The target was a heavy-metal-associated domain-containing protein.

Target sequence: MTTLDIKFRYATQPSEAVLLALSGAREVYGIRRINFDREKQTVLVEYDATRLTGAVVANLLRRSGLDIVEELSLIPPPPTPAPAAPAA

Starting nanobody, numbered sequentially along the chain, as is the target: QVQLVESGGGLVQSGDSLRLSCTASGRISRFLTVGWYRQAPGKRRELVADIFNFGFINYADSVKGRFTISRDNTKDTVYLQMNSLKPEDTAVYYCNAFDLFSERDYWGKGTQVTVSS

Predicted complex (target, then binder):
Amino acid sequence: MTTLDIKFRYATQPSEAVLLALSGAREVYGIRRINFDREKQTVLVEYDATRLTGAVVANLLRRSGLDIVEELSLIPPPPTPAPAAPAA
Amino acid sequence: QVQLVESGGGLVQSGDSLRLSCTASGRISRFLTVGWYRQAPGKRRELVADIFNFGFINYADSVKGRFTISRDNTKDTVYLQMNSLKPEDTAVYYCNAFDLFSERDYWGKGTQVTVSS
Repeated sequence: MTTLDIKFRYATQPSEAVLLALSGAREVYGIRRINFDREKQTVLVEYDATRLTGAVVANLLRRSGLDIVEELSLIPPPPTPAPAAPAA
Repeated sequence: QVQLVESGGGLVQSGDSLRLSCTASGRISRFLTVGWYRQAPGKRRELVADIFNFGFINYADSVKGRFTISRDNTKDTVYLQMNSLKPEDTAVYYCNAFDLFSERDYWGKGTQVTVSS
């Protein structure tokens, strides 16, 4: 089994209806995880790459009602050095 | 490879009802969504209503409360009950089925609905 991640930015916070559709789709289509970062308006999807592609995942999210505006790079930035200085 | 055949369109007056039917040549439960789109002259094709294979239903805001989508998996048929029709509902109505894994939409030929004022 091969699991891949894909990340998207979305324009509109998902309604309850969208979340219910995504929950149903997750159970049916081999989505392992759907993680929202509501502050950044991003969603990370972990999926079974033997069954799905990134394009299929994007279409699944859009058809469930999520307003996706772009796919984001998963290459993490270099490790951040020591914590930022305290606010003034 | 899937054929969708619509029926039930026609010319009606404002306030009337129509029921559209769409029969598939294969099992409709295999598609992520089955449903209805419409296109008026000079406008983009828009979603009217669809049903997910796990039972979830969406409606366009413009038809909520007036239109009802349903399906009969034993007949591989999806229905659109259209009540309180308005001239703005005039369009060609297309049956659609979306196959998630092939990433392919299947479309019927369309059925004309004309609502005179």

Every structure and effect reported here was predicted by computation rather than measured.

The first candidate carried F101→W in the binder's CDR3. This edit was predicted to leave binding about the same. The phenylalanine had rested against target Y29 and L52, and the larger tryptophan kept both while reaching V56. In CDR2, binder F54 exchanged target A21 for Y29, and binder F56 gained target L20. The site appeared to accommodate a larger aromatic ring without profiting from it, and the starting design remained the baseline.

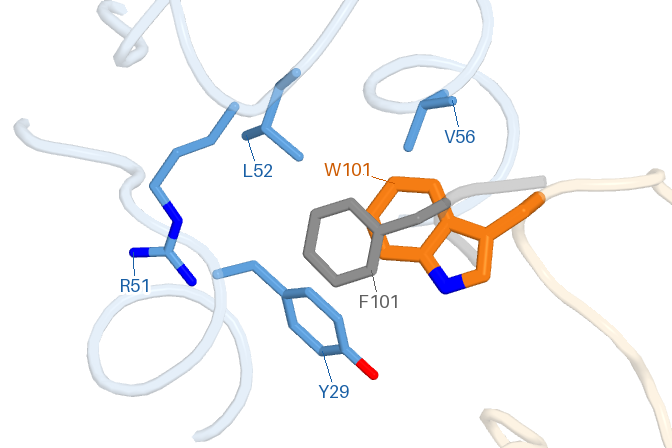
The F101→W edit beside target Y29, R51, L52 and V56, with the old side chain in gray, the new one in orange and target residues in blue. Dashes in these pictures mark polar contacts in a single prediction; the text counts only contacts that most of the models share.

The F54→V variant, modelled in complex with the target, was seemingly a much weaker binder. In the baseline, this CDR2 ring lay across target A21, G24, A25 and V28, whereas with valine the binder could not be placed reliably. Alanine and glycine leave a shallow patch on a helix that suits a broad, flat ring, and a short, branched side chain probably could not cover it. F54 was retained.

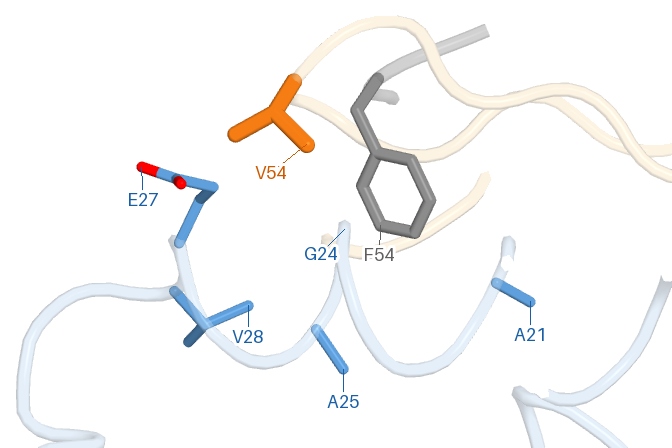
The F54→V edit with target A21, G24, A25, E27 and V28.

Relative to the baseline, L32→R in CDR1 made the predicted interaction much weaker. The leucine had sat among target Y29, L60 and R63, and no dependable binding arrangement emerged for the variant. Arginine would bring a positive charge into a largely nonpolar site beside target R63, so both charge burial and repulsion were plausible causes. The edit was discarded.

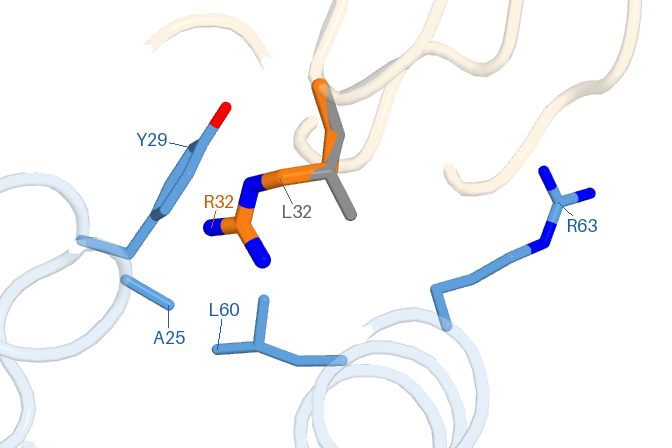
The L32→R variant laid onto the earlier design's pose, with target A25, Y29, L60 and R63.

Following F98→Y in CDR3, the target was expected to be bound better than by the baseline. The phenylalanine had contacted target N59 and R63, while the tyrosine lay against R63 alone, so the contacts did not explain the gain. A ring bearing a hydroxyl may have suited these polar neighbours better, although no new hydrogen bond to the target appeared. Y98 became part of the baseline.

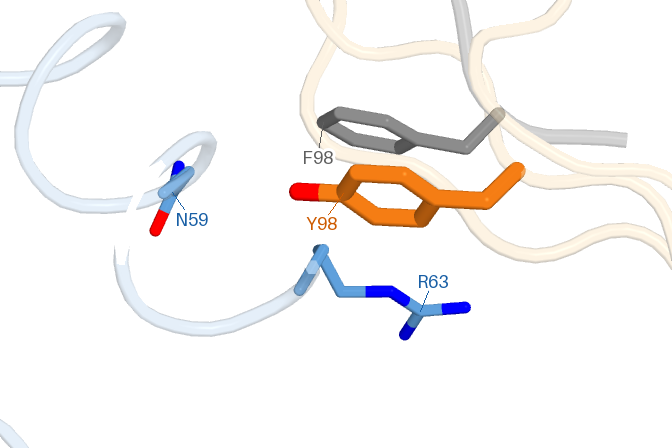
The F98→Y edit next to target N59 and R63.

Given L32→F in CDR1, the binder was predicted to bind the target better. Phenylalanine preserved the leucine's contacts with target Y29, L60 and R63 and extended to A25. In CDR2, binder F52 also gained contact with target A21, and binder N53 settled against target Y29. The larger nonpolar side chain probably filled the space between the target's helices more completely. The edit was carried forward alongside Y98.

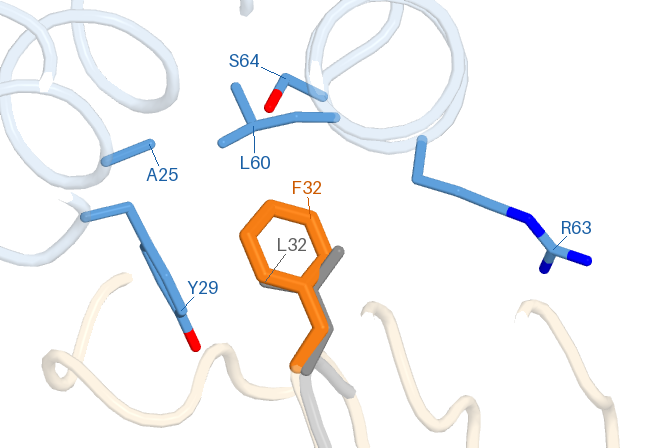
The L32→F edit among target A25, Y29, L60, R63 and S64.

The next candidate returned to F54→V, now in the presence of F32 and Y98. It was predicted to hurt binding severely. The binder's ring had by then spanned target A21, G24, A25, V28 and Y29, and its replacement again left the complex uncertain. The gains in the other loops evidently could not compensate for losing this part of CDR2, and the baseline stood.

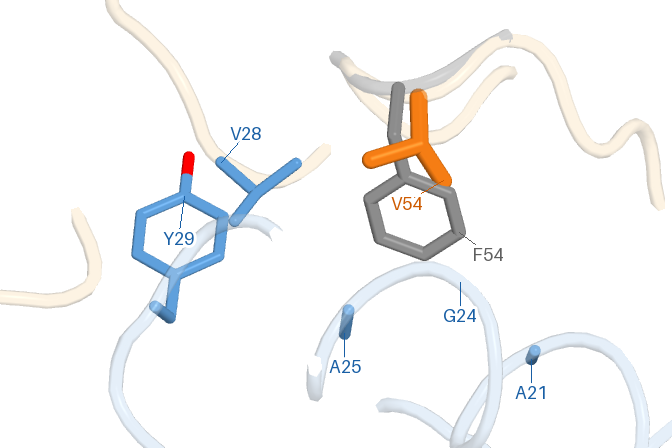
The F54→V edit with target A21, G24, A25, V28 and Y29.

Modelled with the target, the L100→F variant appeared to be a far weaker binder. This CDR3 leucine had nestled among target Y29, V56, N59 and L60, but the phenylalanine variant had no trustworthy placement. The same substitution had helped at binder position 32, which suggested that the space around position 100 was already well filled and ill suited to a larger, rigid ring. L100 was kept.

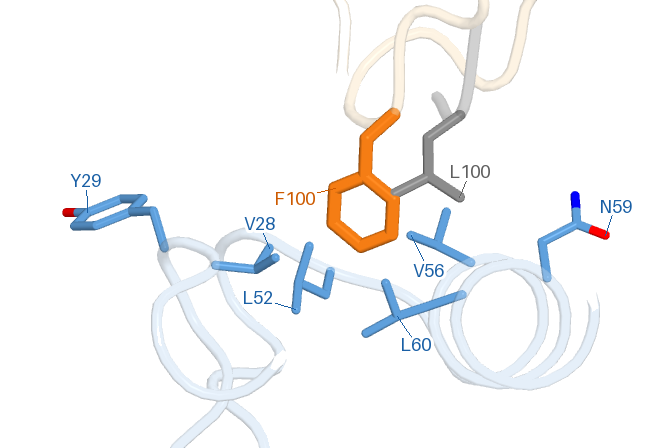
The L100→F edit among target V28, Y29, L52, V56, N59 and L60.

Compared with the baseline, F52→G in CDR2 greatly weakened the computed interaction. The phenylalanine had bridged target A21 and S64, and without it the binder's position was unresolved. Glycine removes the side chain altogether and makes the backbone more flexible, so lost packing, a looser loop or both could have been responsible. The edit was not adopted.

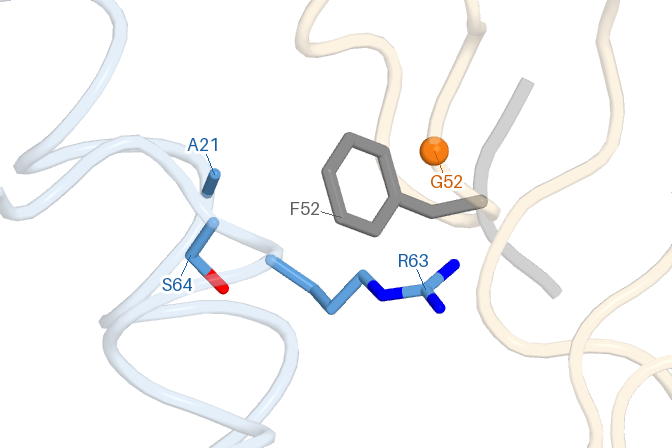
The F52→G edit beside target A21, R63 and S64.

After F54→T in CDR2, the target was predicted to be bound far less well than by the baseline. The ring's contacts with target A21, G24, A25, V28 and Y29 gave way to a complex too uncertain to interpret. Threonine resembles valine in shape but carries a hydroxyl. Since both fared badly, the loss of the broad ring was a likelier explanation than polarity alone, and F54 stayed.

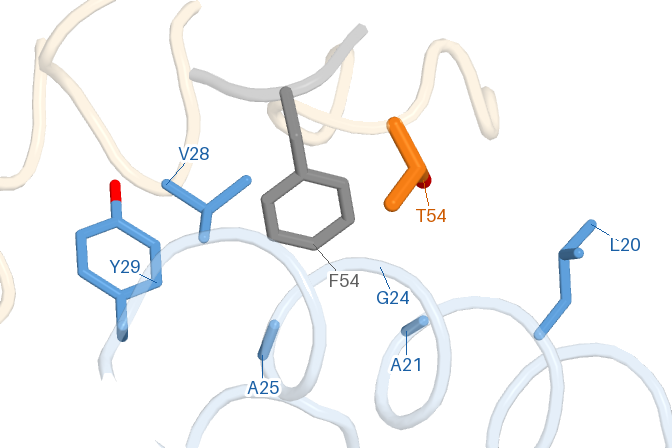
The F54→T edit with target L20, A21, G24, A25, V28 and Y29.

With L100→Q in CDR3, the binder was expected to bind the target much worse. The leucine had touched target Y29, V56, N59 and L60, whereas the variant yielded no credible arrangement. Glutamine is broadly similar in size, but its amide is costly to bury without hydrogen-bonding partners. Together with the phenylalanine result, this implied that the site needed both nonpolar character and a particular shape. The baseline was unchanged.

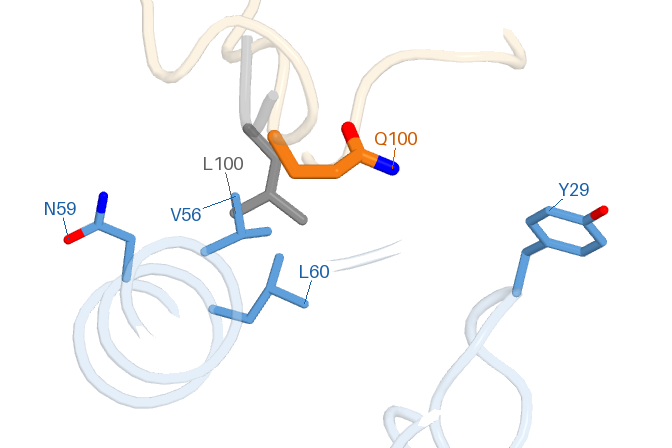
The L100→Q edit among target Y29, V56, N59 and L60.

Another candidate introduced E103→D in CDR3. It was predicted to help binding. In the baseline, the glutamate had formed a hydrogen bond to target N59, while the aspartate lay against the same residue without that bond. These contacts alone did not account for the improvement. Aspartate keeps the negative charge on a side chain shorter by one carbon, which may have fitted more easily or lost less freedom on binding. D103 joined F32 and Y98 in the baseline.

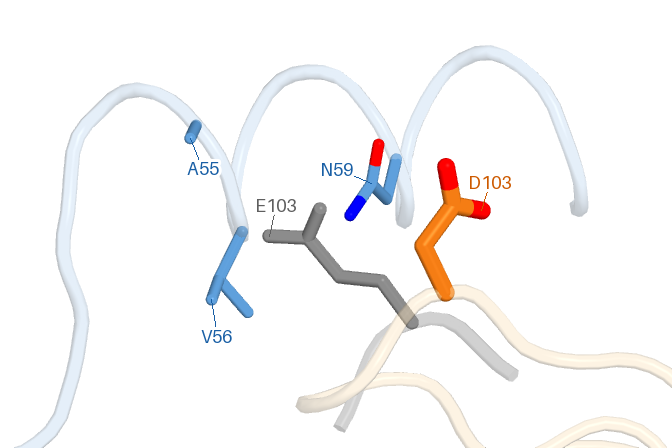
The E103→D edit near target A55, V56 and N59.

The Y98→D variant, in its modelled complex, seemed a much weaker binder. The CDR3 tyrosine had leaned on target R63. Although aspartate could in principle pair with that arginine, no well-defined complex was obtained. An aromatic ring offers arginine a broad surface to lie against, and a short carboxylate side chain probably could not substitute for it. Y98 was retained.

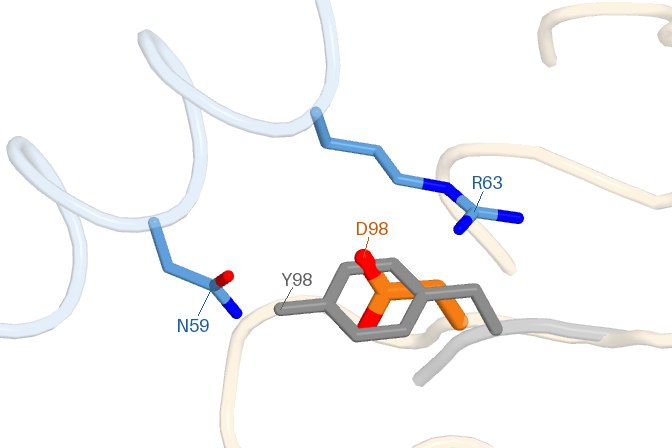
The Y98→D edit next to target N59 and R63.

Relative to the baseline, F32→N in CDR1 made the modelled interaction far weaker. The ring had occupied the space bounded by target A25, Y29, L60 and R63, and the asparagine variant could not be positioned with any certainty. A small, polar side chain would probably both underfill this site and shed water with little in return. The edit was set aside.

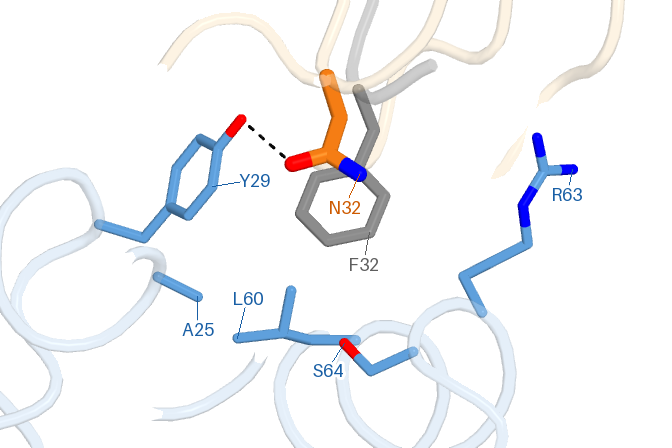
The F32→N edit among target A25, Y29, L60, R63 and S64.

Following F32→V, the target was expected to be bound much more poorly than by the baseline. No reliable interface replaced the one in which the ring met target A25, Y29, L60 and R63. Valine is nonpolar, so hydrophobicity alone appeared insufficient here. The predicted order of phenylalanine, then leucine, then valine pointed to a need for reach and volume as well. F32 remained.

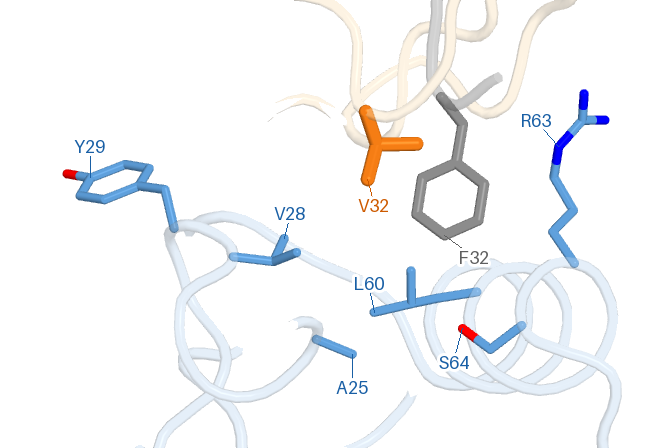
The F32→V edit among target A25, V28, Y29, L60, R63 and S64.

When given D103→V in CDR3, the binder was predicted to bind the target far worse. Valine touched target N59 just as aspartate had, so the contacts offered no explanation. Both acidic residues tried here fared better than valine, which suggested that charge or polarity mattered, or that branching close to the backbone disturbed the loop. D103 was kept.

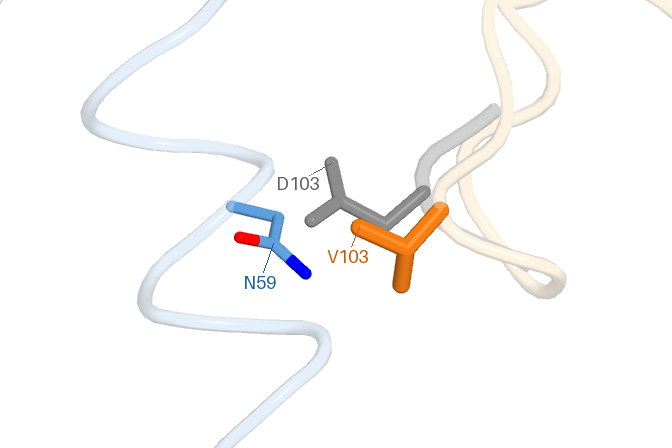
The D103→V edit beside target N59.

A further candidate carried F52→L in CDR2. It was predicted to hurt binding greatly. Whereas phenylalanine had rested on target A21 and S64, leucine only grazed A21, and nearby binder F56 lost its contact with target L20. Leucine does not loosen the backbone as glycine does, so the two results together suggested that the ring itself was needed to span the gap and perhaps to support F56. The baseline kept F52.

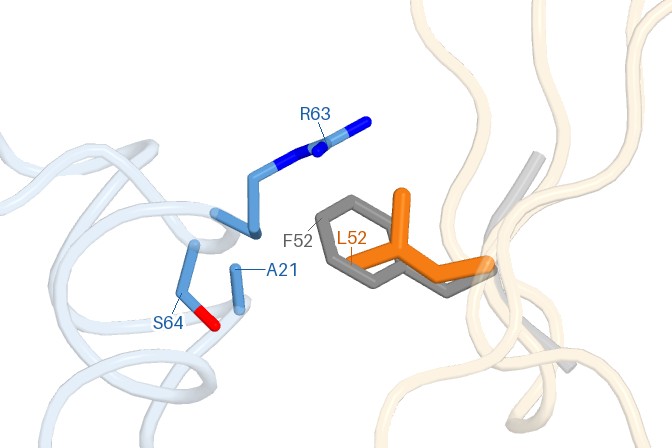
The F52→L edit beside target A21, R63 and S64.

Modelled in complex with the target, the F54→I variant was apparently a far weaker binder. In this baseline the CDR2 ring covered target A21, G24, A25 and V28, while isoleucine held G24 and V28 but lost both alanines. Even a sizeable nonpolar side chain thus covered only part of the patch. This agreed with the valine and threonine results in suggesting a need for a flat ring, although all three replacements also branch near the backbone, which may have contributed. F54 was preserved.

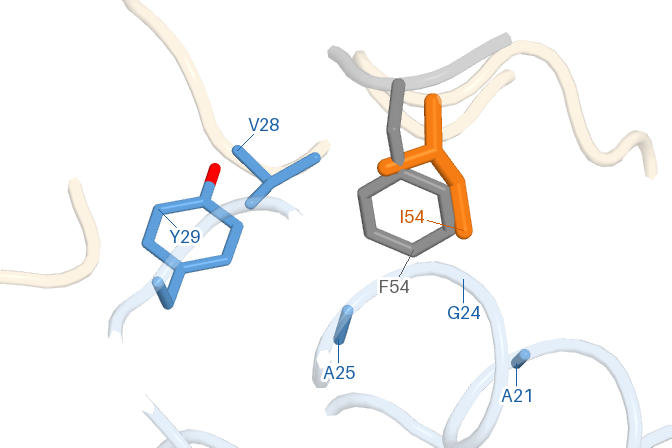
The F54→I edit with target A21, G24, A25, V28 and Y29.

Against the baseline, N53→G in CDR2 made the predicted interaction neither appreciably stronger nor weaker. The asparagine had lain against target Y29 and formed a hydrogen bond to it, whereas glycine made no consistent contact with the target. The bond may have contributed little because water can supply a similar one, or glycine's flexibility may have offset its loss. The edit was not carried forward.

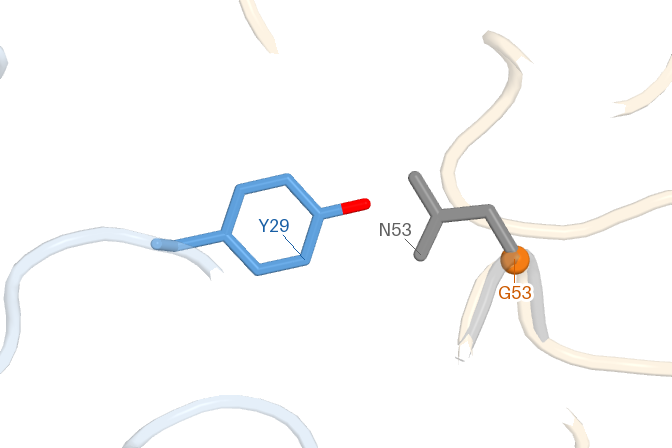
The N53→G edit next to target Y29.

The best design overall was L32→F + F98→Y + E103→D. It was predicted to bind far better than the starting nanobody, and its interface was modelled with confidence.

Final sequence: QVQLVESGGGLVQSGDSLRLSCTASGRISRFFTVGWYRQAPGKRRELVADIFNFGFINYADSVKGRFTISRDNTKDTVYLQMNSLKPEDTAVYYCNAYDLFSDRDYWGKGTQVTVSS

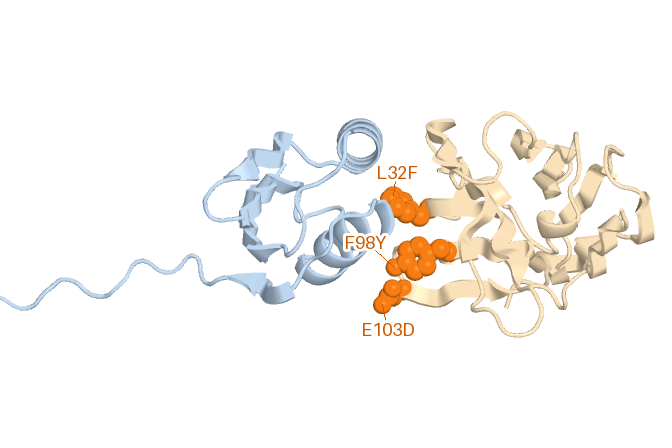
The whole final complex, with the target in pale blue, the binder in pale orange and the side chains that differ from the start as orange spheres.

Taken together, the predictions favoured a binder that covered the target's helical face and the adjoining Y29 with large, closely fitted nonpolar side chains. Phenylalanine was preferred at three binder positions: 32, among target A25, Y29, L60 and R63; 52, between target A21 and S64; and 54, over the shallow patch around target G24. Binder position 100 favoured leucine against target Y29, V56, N59 and L60. On the more polar side, the preferred binder residues were tyrosine at 98, against target R63, and aspartate at 103, beside target N59.

Binder positions 101 and 53 were more tolerant, accepting tryptophan and glycine respectively with little predicted change. Binder F56, lying on target A17, L20 and A21, and binder D105, in a salt bridge with target R63, also belonged to the interface, but their importance was not tested. The predictions argued against small or aliphatic replacements for the binder's rings at 52 and 54, short or polar residues at 32, a ring or an amide at 100, aspartate at 98 and valine at 103.